# VH and VL mutations against a cyanobacterial DUF433 domain-containing protein

The target is a DUF433 domain-containing protein from Cyanophyceae.

Target sequence: MNAKLVESLVQAIESLPPEDYALFQEQLATRSVQKTPGVCGGHARIRSTRIPIWTLISLQHQGADDNELLHNFPGLTPSDLTVARAYYASHAEEIDSAIADIHDSEVPGEEEKTSQILTITQN

Starting design, an antibody Fv: VH: QVQLVQSGAEVKKPGASVKVSCETSGYSVENSGISWVRQAPGHGLEWMGWILFDYGFKNYAQKLQGRVTMTTDTSTSTAYMELRSLRSDDTAVYYCARAGLVSRLIYYWGQGTLVTVSS VL: DIQMTQSPSSVSASVGDRVTITCRASQGISNKLAWFQHKPGKAPKLLIYAASKLFSGVPSRFSGSGSGTDFTLTISSLQPEDFATYYCQQSYSRSLTFGQGTRLEIK

Backbone model:
């Protein structure tokens, strides 16, 4: 633990002009989510982990609360969940499409499933 | 051809533990889970819990909390269910089944494992 | 937990009959309802998912309907191989639950 380093960083951040503070926040958020070909199918993931944002959002939609997610994903932090929700809020079509693609691969049916999902996500 | 092959029948005494294995083949376990379901003689199907292969995310039936542990080994595509502190009413056929991560749908089942708990 | 209640507990029917089995959820579950067929000595088999969608390989005489709390499985023309126990199962909650089962017997 390096309390002196942390205090120095806080002081530096507090001294930023408004536009530089906004850039700092944007760059920090960019490092919090990564897309890498060949990792998690190229989907957005938390930091450098192998935890896709679509997975967290899907489980949350299924009723997992933050405590359950933190307990069941070792190394996941409350700030990671905040990042995941913020990313989803601004990239909903991307994340919803990823979830729909996984759903389609799970439930091959003869009826209407694939056609309906593709139609909905493109409208 | 998707297959789930379970370990053989077990006979246990009250207070012991049992660990049932479920080896999967014919599909990728990526983004996939396993549900465990049991059926006691003369009773219906009872869901026990679900585990994701990739992350070990797990969700147990409330009445089994504290007695059940589900694990996976992605290198062998095998899921495990351990039930501890066995009682005679834990006598049942135990099934593993492929379950969707998103849908939670249970759609390919293992052959079942009879666990008998008797004095 | 969401309680799933099936009706009837058993039904006796003849080959060729139309059979209807109902399932009621203790709260709304949208269309997150599946139907399974279970024969003694065999693993359960998925028939219907998302309340009304037929699983691959299941004969078209099986159909499902309903949403919310009330759901129905229908076999339009009963065949000898259809004698089994049928279970509904909700996947709306993280804690999945089955109905108590409906035993379909030959008359």
């Amino acid at each position: 633990m390096n309390a002196k380093l942390v205090e120095s960083l806080v002081q530096a951040i507090e001294s930023l002009p408004p536009e530089d503070y906004a850039l700092f926040q944007e760059q920090l958020a960019t490092r919090s989510v990564q897309k890498t070909p060949g990792v998690c199918g190229g989907h957005a993931r938390i930091r450098s982990t192998r935890i896709p944002i679509w997975t967290l959002i899907s489980l949350q939609h299924q009723g997992a609360d933050d405590n359950e997610l933190l307990h069941n994903f070792p190394g996941l932090t409350p700030s990671d969940l905040t990042v995941a929700r913020a990313y989803y809020a601004s990239h909903a079509e991307e994340i919803d499409s990823a979830i729909a693609d996984i759903h389609d691969s799970e439930v091959p049916g003869e009826e209407e499933k694939t056609s309906q999902i593709l139609t909905i996500t493109q409208n | 051809q998707v297959q789930l092959v379970q370990s053989g029948a077990e006979v246990k005494k009250p207070g012991a533990s049992v660990k049932v294995s479920c080896e999967t083949s014919g599909y990728s376990v990526e983004n996939s889970g396993i549900s465990w379901v049991r059926q006691a003689p003369g009773h219906g199907l009872e869901w026990m819990g679900w585990i994701l292969f990739d992350y070990g995310f797990k969700n147990y039936a409330q009445k089994l909390q504290g007695r059940v542990t589900m694990t996976t080994d992605t290198s062998t595509s095998t899921a495990y269910m351990e039930l501890r502190s066995l009682r005679s009413d834990d006598t049942a056929v135990y099934y593993c089944a492929r379950a969707g991560l998103v849908s939670r749908l249970i759609y390919y089942w293992g052959q079942g494992t009879l666990v008998t708990v008797s004095s | 937990d969401i309680q799933m209640t099936q009706s009837p507990s058993s039904v006796s029917a003849s080959v060729g009959d139309r059979v209807t089995i109902t399932c009621r959820a203790s709260q709304g579950i949208s269309n997150k309802l599946a139907w399974f067929q279970h024969k003694p000595g065999k693993a359960p088999k998925l028939l219907i998912y998302a309340a009304s969608k037929l699983f691959s390989g299941v004969p078209s005489r099986f159909s499902g309907s309903g949403s919310g709390t009330d759901f129905t499985l229908t076999i339009s023309s009963l065949q000898p191989e259809d004698f089994a126990t049928y279970y509904c199962q909700q996947s709306y909650s993280r804690s999945l639950t089955f109905g108590q089962g409906t035993r379909l017997e030959i008359k």

Every structure and binding effect described here is computed from structural models; none has been measured.

## VH p.Asn31Leu, p.Tyr55His, p.Gly100His; VL p.Tyr49Thr

Residue numbers run sequentially along each chain. In the starting design, VH Asn31 (CDR-H1) packs against target Trp54. VH Tyr55 (CDR-H2) uses its side chain to hydrogen-bond the backbone of target Arg50 and rests on Ile51 and Phe73. VH Gly100 (CDR-H3) makes slight contact with target Glu106, and VL Tyr49 (framework) packs on Val107.

This mutant is far less likely to bind, by the model, so the starting design remains the working design. The model can't place it reliably, so there are no new contacts to interpret. One plausible factor is the loss of two tyrosine rings from largely nonpolar contacts, but four mutations arrive together and none can be singled out.

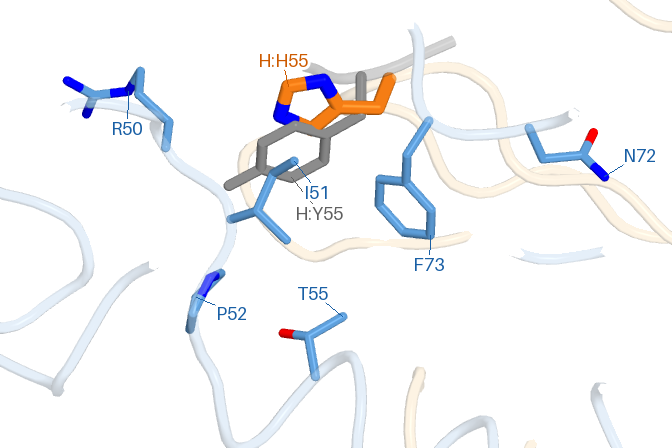
VH p.Tyr55His with the old side chain in gray, the new one in orange and target residues Arg50, Ile51, Pro52, Thr55, Asn72 and Phe73 in blue. These views use one predicted model apiece and draw its polar contacts as dashes; some don't hold up in repeat predictions, and the text doesn't count them.

## VH p.Gly100Lys, p.Leu101Lys; VL p.Tyr49Trp, p.Lys53His

VH Leu101 (CDR-H3) packs on target Trp54, while its backbone hydrogen-bonds Gln62 and Glu106. Its neighbor Gly100 grazes Glu106. VL Tyr49 sits on Val107, and VL Lys53 (CDR-L2) has no lasting contact.

The predicted affinity falls sharply, and the working design is unchanged. Again the modelled placement is too uncertain to read contacts from. Replacing Leu101 with lysine puts a charge where a nonpolar side chain met a tryptophan, which may contribute, though the other three mutations could matter as well.

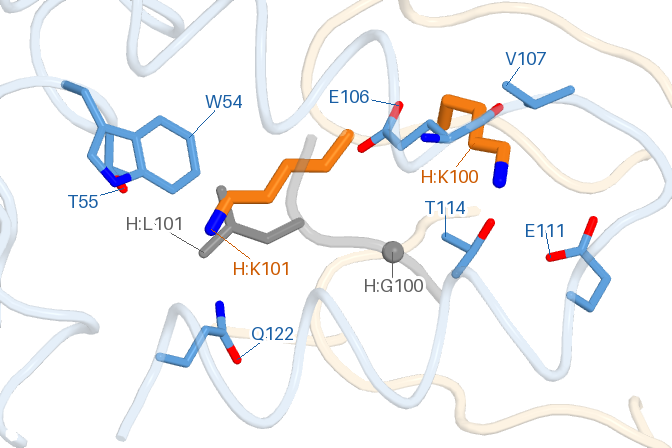
VH p.Leu101Lys and p.Gly100Lys, with target residues Trp54, Thr55, Glu106, Val107, Glu111, Thr114 and Gln122.

## VH p.Phe57Tyr

VH Phe57 (CDR-H2) lies against target Leu59, Glu68, Leu69, Asn72 and Phe73, a mostly nonpolar patch with an acidic residue at hand.

The mutation is predicted to be beneficial, and p.Phe57Tyr enters the working design. Tyr57 keeps most of that packing, though not on Leu69, and gains a hydrogen bond to Glu68. The likely reason is that tyrosine retains the aromatic ring while adding a polar group that can engage the acid.

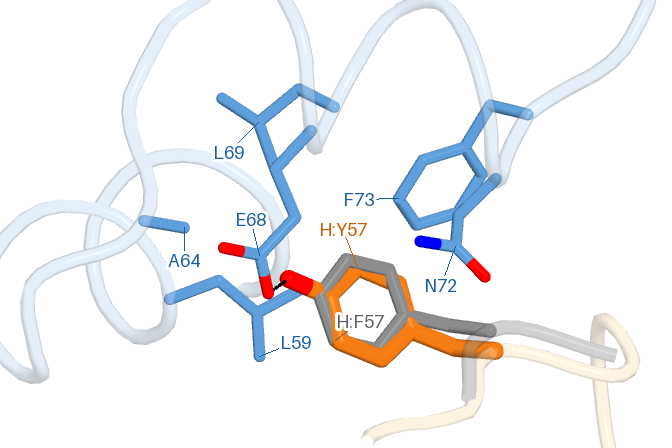
VH p.Phe57Tyr, with target residues Leu59, Ala64, Glu68, Leu69, Asn72 and Phe73.

## VL p.Ser56Asp

VL Ser56 (CDR-L2) only brushes target Pro108, at the edge of the interface.

This one is predicted to be neutral, so the working design keeps Ser56. Asp56 touches Pro108 and Gly109 just as lightly. With so little contact before or after, there is probably little for the new charge to change.

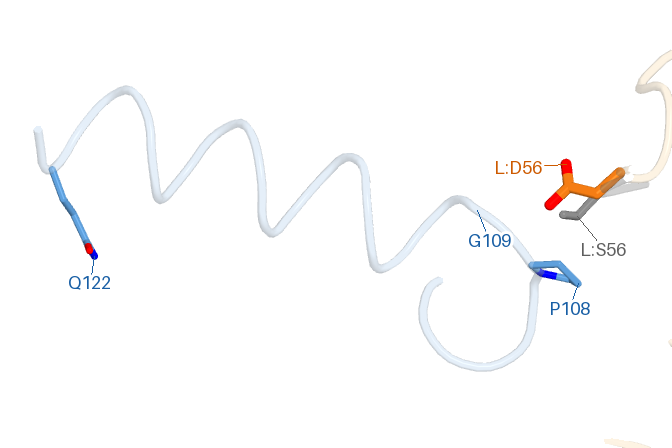
VL p.Ser56Asp, with target residues Pro108, Gly109 and Gln122.

## VH p.Tyr57Ile

VH Tyr57 now packs on target Leu59, Glu68, Asn72 and Phe73 and hydrogen-bonds Glu68. This single mutation tests a branched aliphatic side chain in its place.

The modelled interface deteriorates badly, and Tyr57 stays. Ile57 still reaches Leu59, Asn72 and Phe73 but loses Glu68. The binder also shifts: the VH Tyr55 bond to the Arg50 backbone disappears, as do backbone hydrogen bonds from VH Lys58 to Asn72 and from VH Val102 to Gln62. VH Ser103 picks up packing on His103. Isoleucine has neither an aromatic ring nor a polar group, which probably explains the weaker hold here.

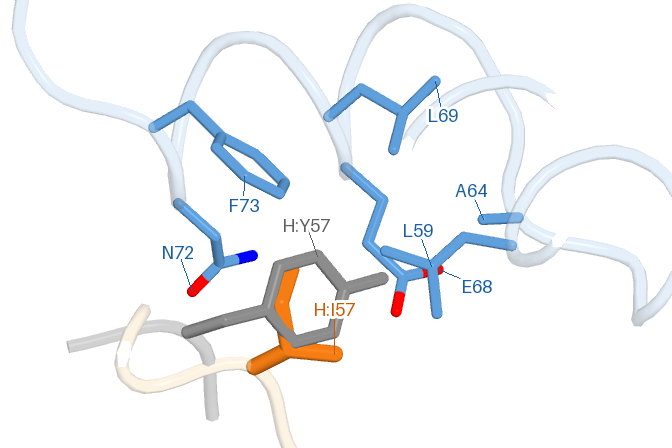
VH p.Tyr57Ile, with target residues Leu59, Ala64, Glu68, Leu69, Asn72 and Phe73.

## VH p.Tyr55Glu

VH Tyr55 still hydrogen-bonds the Arg50 backbone and packs on target Ile51 and Phe73. Here it alone changes, to an acid.

By the score, the mutant is far inferior to the working design, which keeps Tyr55. Glu55 holds on to Phe73 but loses Ile51 and the bond to Arg50's backbone; the VH Val102 backbone bond to Gln62 goes too. A charged, non-aromatic side chain is likely a poor substitute for a ring on these nonpolar neighbors.

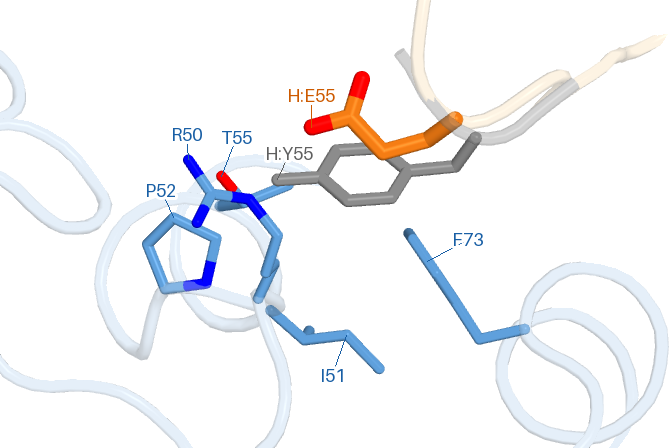
VH p.Tyr55Glu, with target residues Arg50, Ile51, Pro52, Thr55 and Phe73.

## VH p.Tyr57Leu, p.Arg104Gln, p.Tyr108Gln; VL p.Arg94Met

Besides Tyr57, this mutant alters VH Arg104 (CDR-H3), which packs on target Gln62, and VH Tyr108 (CDR-H3), which skims Pro108. VL Arg94 (CDR-L3) forms a salt bridge with Glu68, packs on it and Gly63, and hydrogen-bonds the Gly63 backbone.

The combination is predicted to be strongly deleterious, and none of it is carried forward. Leu57 keeps Leu59, Asn72 and Phe73 but not Glu68. Gln104 hydrogen-bonds Gln62, Gln108 touches nothing steadily, and Met94 makes faint contact with Leu59 and Ala64. The probable cost is at Glu68, which loses both its tyrosine and its arginine partner, though the mutations can't be separated.

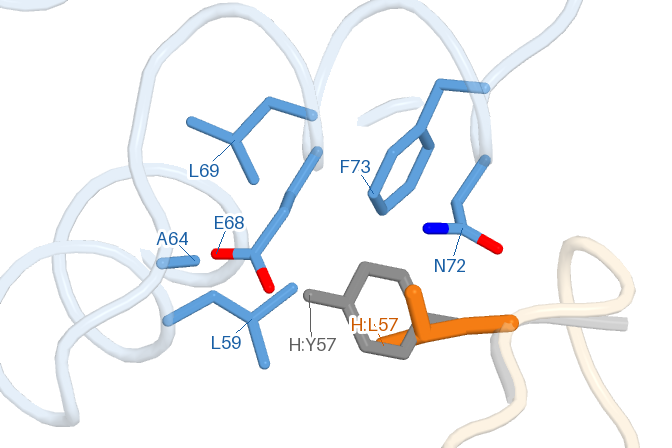
VH p.Tyr57Leu, with target residues Leu59, Ala64, Glu68, Leu69, Asn72 and Phe73.

## VH p.Tyr57Gln, p.Tyr108Gln; VL p.Tyr49Asn, p.Ser56Thr

Tyr57 is again replaced, this time by a polar side chain. VL Tyr49 packs on target Val107, while VH Tyr108 and VL Ser56 each have marginal contact with Pro108.

The model rates this mutant far less likely to bind, and the working design stands. Yet Gln57 hydrogen-bonds both Glu68 and Asn72 and still packs on Leu59, Asn72 and Phe73. Asn49 barely meets Val107, Gln108 has no steady contact, and Thr56 remains peripheral. Keeping the Glu68 hydrogen bond is evidently not enough here; the loss of aromatic rings may be why.

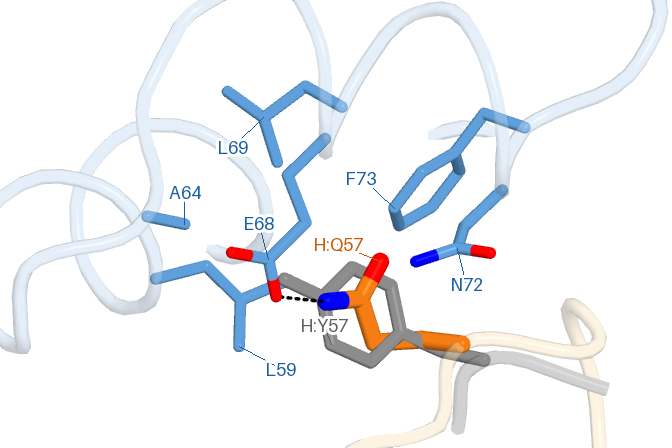
VH p.Tyr57Gln, with target residues Leu59, Ala64, Glu68, Leu69, Asn72 and Phe73.

## VH p.Val102Ile, p.Ser103Thr

Both positions are in CDR-H3. VH Val102 packs on target Ile99, Ile102 and His103, with backbone hydrogen bonds to Gln62 and Glu106. VH Ser103 hydrogen-bonds Glu106 through both its backbone and its side chain.

The modelled interface improves, and both mutations join the working design. Ile102 adds packing on Glu106 but gives up the Gln62 bond; Thr103 keeps its bonds and adds packing on His103. Elsewhere, VH Asn59 gains a hydrogen bond to Glu68 and VL Arg94 one to the Gln62 backbone, while VH Arg104 stops packing on Gln62. The slightly larger side chains probably fill more space, but the pair isn't split.

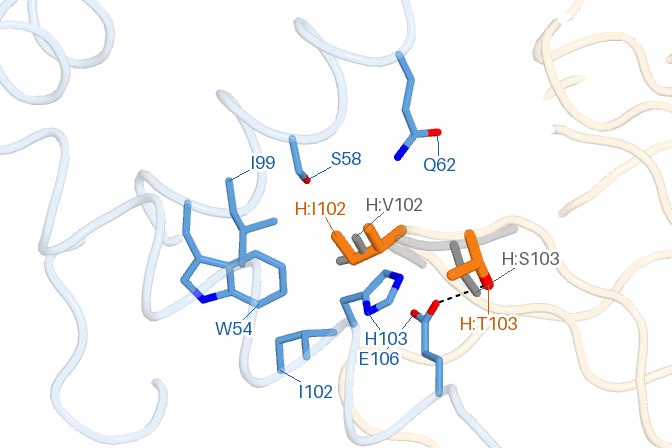
VH p.Val102Ile and p.Ser103Thr, with target residues Trp54, Ser58, Gln62, Ile99, Ile102, His103 and Glu106.

## VH p.Tyr55Lys, p.Tyr57Leu

Both CDR-H2 tyrosines change. Tyr55 packs on target Arg50, Ile51 and Phe73 and bonds the Arg50 backbone. Tyr57 covers Leu59, Glu68, Leu69, Asn72 and Phe73 and hydrogen-bonds Glu68.

Predicted affinity drops steeply, so both tyrosines remain. Lys55 packs on Thr55 and Phe73, and Leu57 on Leu59 and Asn72. Hydrogen bonds from VH Lys58, VH Asn59 and VL Arg94 vanish as well. Losing two aromatic side chains at once is the likely problem.

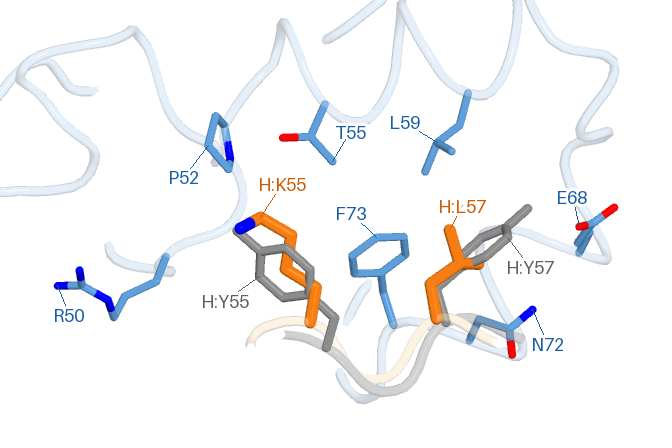
VH p.Tyr57Leu and p.Tyr55Lys, with target residues Arg50, Pro52, Thr55, Leu59, Glu68, Asn72 and Phe73.

## VH p.Tyr57Lys; VL p.Arg94Tyr

These two positions share target Glu68: Tyr57 hydrogen-bonds it and Arg94 forms a salt bridge with it. Arg94 also packs on Gln62, Gly63 and Ala64 and bonds the backbones of Gln62 and Gly63.

The mutant is far inferior by the score and is set aside. Its modelled pose is too unsure to yield contacts. Lysine could in principle pair with Glu68, but it offers no ring, and that may count for more at position 57.

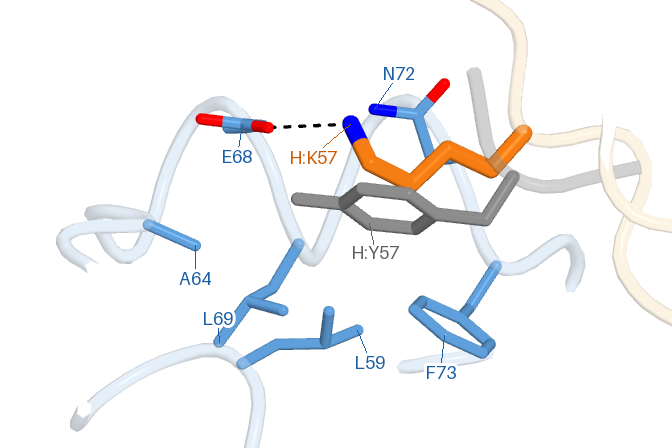
VH p.Tyr57Lys, with target residues Leu59, Ala64, Glu68, Leu69, Asn72 and Phe73.

## VH p.Leu101Phe; VL p.Ser91Tyr

VH Leu101 packs on target Trp54 and Leu59, with backbone hydrogen bonds to Gln62 and Glu106. VL Ser91 (CDR-L3) has no steady contact.

The pair makes next to no difference to predicted binding, and the working design stays as it was. Phe101 preserves every Leu101 contact and adds Thr55; Tyr91 still finds no partner. VH Leu105 and VL Tyr49 gain packing on Pro108. Phenylalanine probably suits this nonpolar site about as well as leucine does.

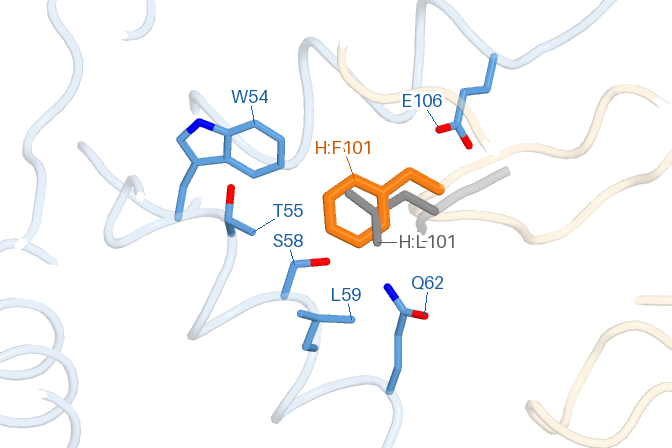
VH p.Leu101Phe, with target residues Trp54, Thr55, Ser58, Leu59, Gln62 and Glu106.

## VH p.Tyr55Asn, p.Leu101Arg, p.Ile102Val, p.Tyr107Glu

This mutant alters Tyr55, Leu101 and Ile102, whose contacts are described above, plus VH Tyr107 (CDR-H3), which lightly touches target Glu106 and Pro108.

It is predicted to be severely deleterious, and the working design is retained. Asn55 keeps the bond to Arg50's backbone but packs only on Phe73. Arg101 gains a hydrogen bond to Thr55 yet loses Leu59, and Val102 loses Ile99. Glu107 stays marginal. Reduced nonpolar packing is a reasonable explanation, with no way to apportion it.

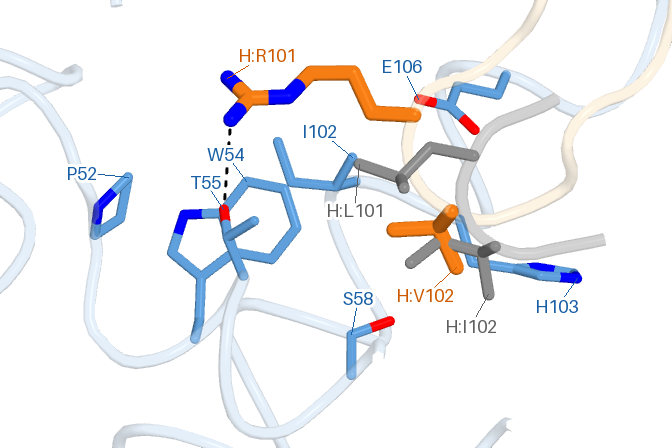
VH p.Ile102Val and p.Leu101Arg, with target residues Pro52, Trp54, Thr55, Ser58, Ile102, His103 and Glu106.

## VH p.Asp54Glu, p.Lys58Thr, p.Leu101Phe; VL p.Ser91Tyr

The Phe101 and Tyr91 mutations return with two more in CDR-H2. VH Asp54 has no steady contact, and VH Lys58 hydrogen-bonds target Asn72 through its backbone.

This mutant is more likely to bind, by the model, and all four mutations become part of the working design. Glu54 still touches nothing steadily, Thr58 keeps the backbone bond, and Phe101 behaves as before. On the light chain, Lys32 forms a salt bridge with Glu110, Ala50 packs on Glu110, Lys53 packs on Gly109 and Tyr91 grazes Glu110. Since Phe101 and Tyr91 were neutral as a pair, the gain seems to need p.Asp54Glu, p.Lys58Thr or both, but their own contacts don't show why.

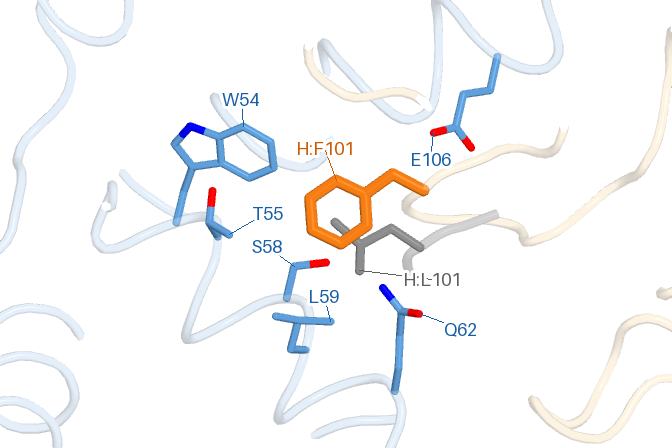
VH p.Leu101Phe, with target residues Trp54, Thr55, Ser58, Leu59, Gln62 and Glu106.

## VH p.Val29Ile, p.Thr58Lys, p.Gly100Ser; VL p.Lys32Tyr

VL Lys32 (CDR-L1) holds its salt bridge with target Glu110, Thr58 its backbone bond to Asn72, and Gly100 its slight contact with Glu106. VH Val29 (CDR-H1) has no steady contact.

The modelled interface is much worse, and the working design is untouched. Tyr32 makes no steady contact, while Ser100 gains a hydrogen bond to Glu106. Nearby, Ile102 swaps its backbone bond from Glu106 to Gln62, and Thr103 no longer packs on His103. An uncharged tyrosine can't replace lysine's salt bridge, which may be part of the loss.

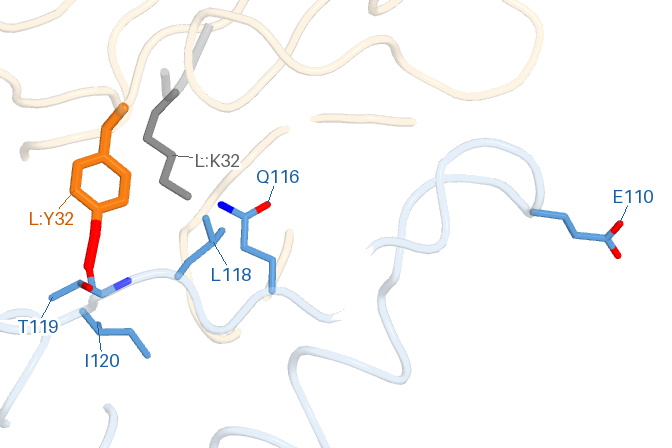
VL p.Lys32Tyr, with target residues Glu110, Gln116, Leu118, Thr119 and Ile120.

## VH p.Ser32Thr, p.Gly100Ser

VH Ser32 (CDR-H1) has no steady contact, and Gly100 again sits lightly by target Glu106.

This mutant is less likely to bind, by the model, and neither mutation is kept. Ser100 does hydrogen-bond Glu106, and Thr32 brushes it. However, Ile102 loses its packing on Glu106, and Thr103 loses both its backbone bond there and its packing on His103. The new polar contact probably doesn't repay those losses.

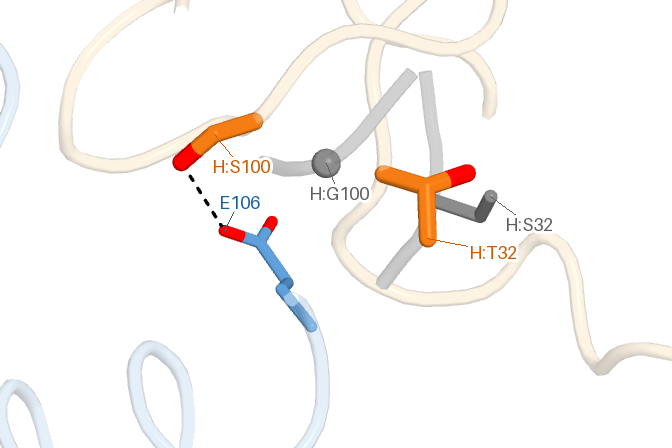
VH p.Gly100Ser and p.Ser32Thr, with target residue Glu106.

## The final design

The best design overall carries VH p.Asp54Glu, p.Phe57Tyr, p.Lys58Thr, p.Leu101Phe, p.Val102Ile and p.Ser103Thr, with VL p.Ser91Tyr. It is far more likely to bind than the starting design, by the model.

Final sequence: VH: QVQLVQSGAEVKKPGASVKVSCETSGYSVENSGISWVRQAPGHGLEWMGWILFEYGYTNYAQKLQGRVTMTTDTSTSTAYMELRSLRSDDTAVYYCARAGFITRLIYYWGQGTLVTVSS VL: DIQMTQSPSSVSASVGDRVTITCRASQGISNKLAWFQHKPGKAPKLLIYAASKLFSGVPSRFSGSGSGTDFTLTISSLQPEDFATYYCQQYYSRSLTFGQGTRLEIK

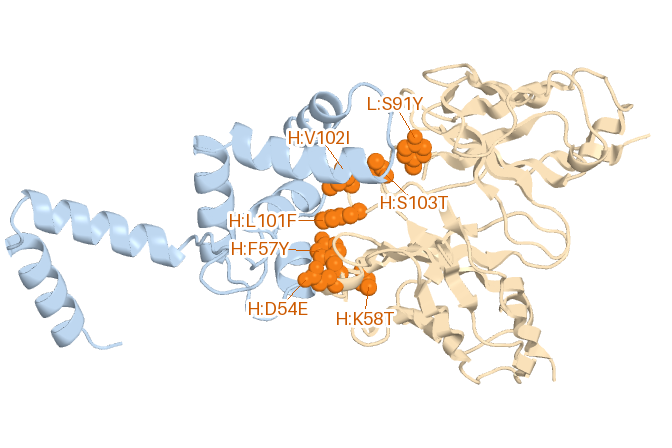
The whole final complex, with the target in pale blue, the binder in pale orange and the side chains that differ from the start as orange spheres.

## What this target wants from a binder

The predictions favor aromatic side chains at two CDR-H2 positions. At VH 57, tyrosine is superior to phenylalanine, combining a ring for the patch around Leu59 and Phe73 with a hydrogen bond to Glu68. Isoleucine fails there on its own; leucine, glutamine and lysine fail in company. At VH 55, tyrosine serves Arg50, Ile51 and Phe73. Glutamate alone is strongly unfavorable, and histidine, lysine and asparagine appear only in losing combinations.

In CDR-H3, VH 101 favors a nonpolar side chain, leucine or phenylalanine, against Trp54 and Leu59; lysine and arginine occur only in poor mutants. Ile102 and Thr103 improve the prediction as a pair, covering the surface from Ile99 to Glu106. Glycine looks safest at VH 100, since every replacement sits in a losing mutant, though never alone.

On the light chain, positive charge suits the acidic residues: Arg94 faces Glu68 and Lys32 faces Glu110. Tyr49 looks worth keeping beside Val107. Support for all three is tentative, because their replacements were always tested alongside other mutations. VL 56 appears tolerant, at least of aspartate.

What to avoid, then, is trading the CDR-H2 tyrosines for aliphatic or charged side chains, putting charge at VH 101, or pursuing one new hydrogen bond at the expense of its neighbors' packing.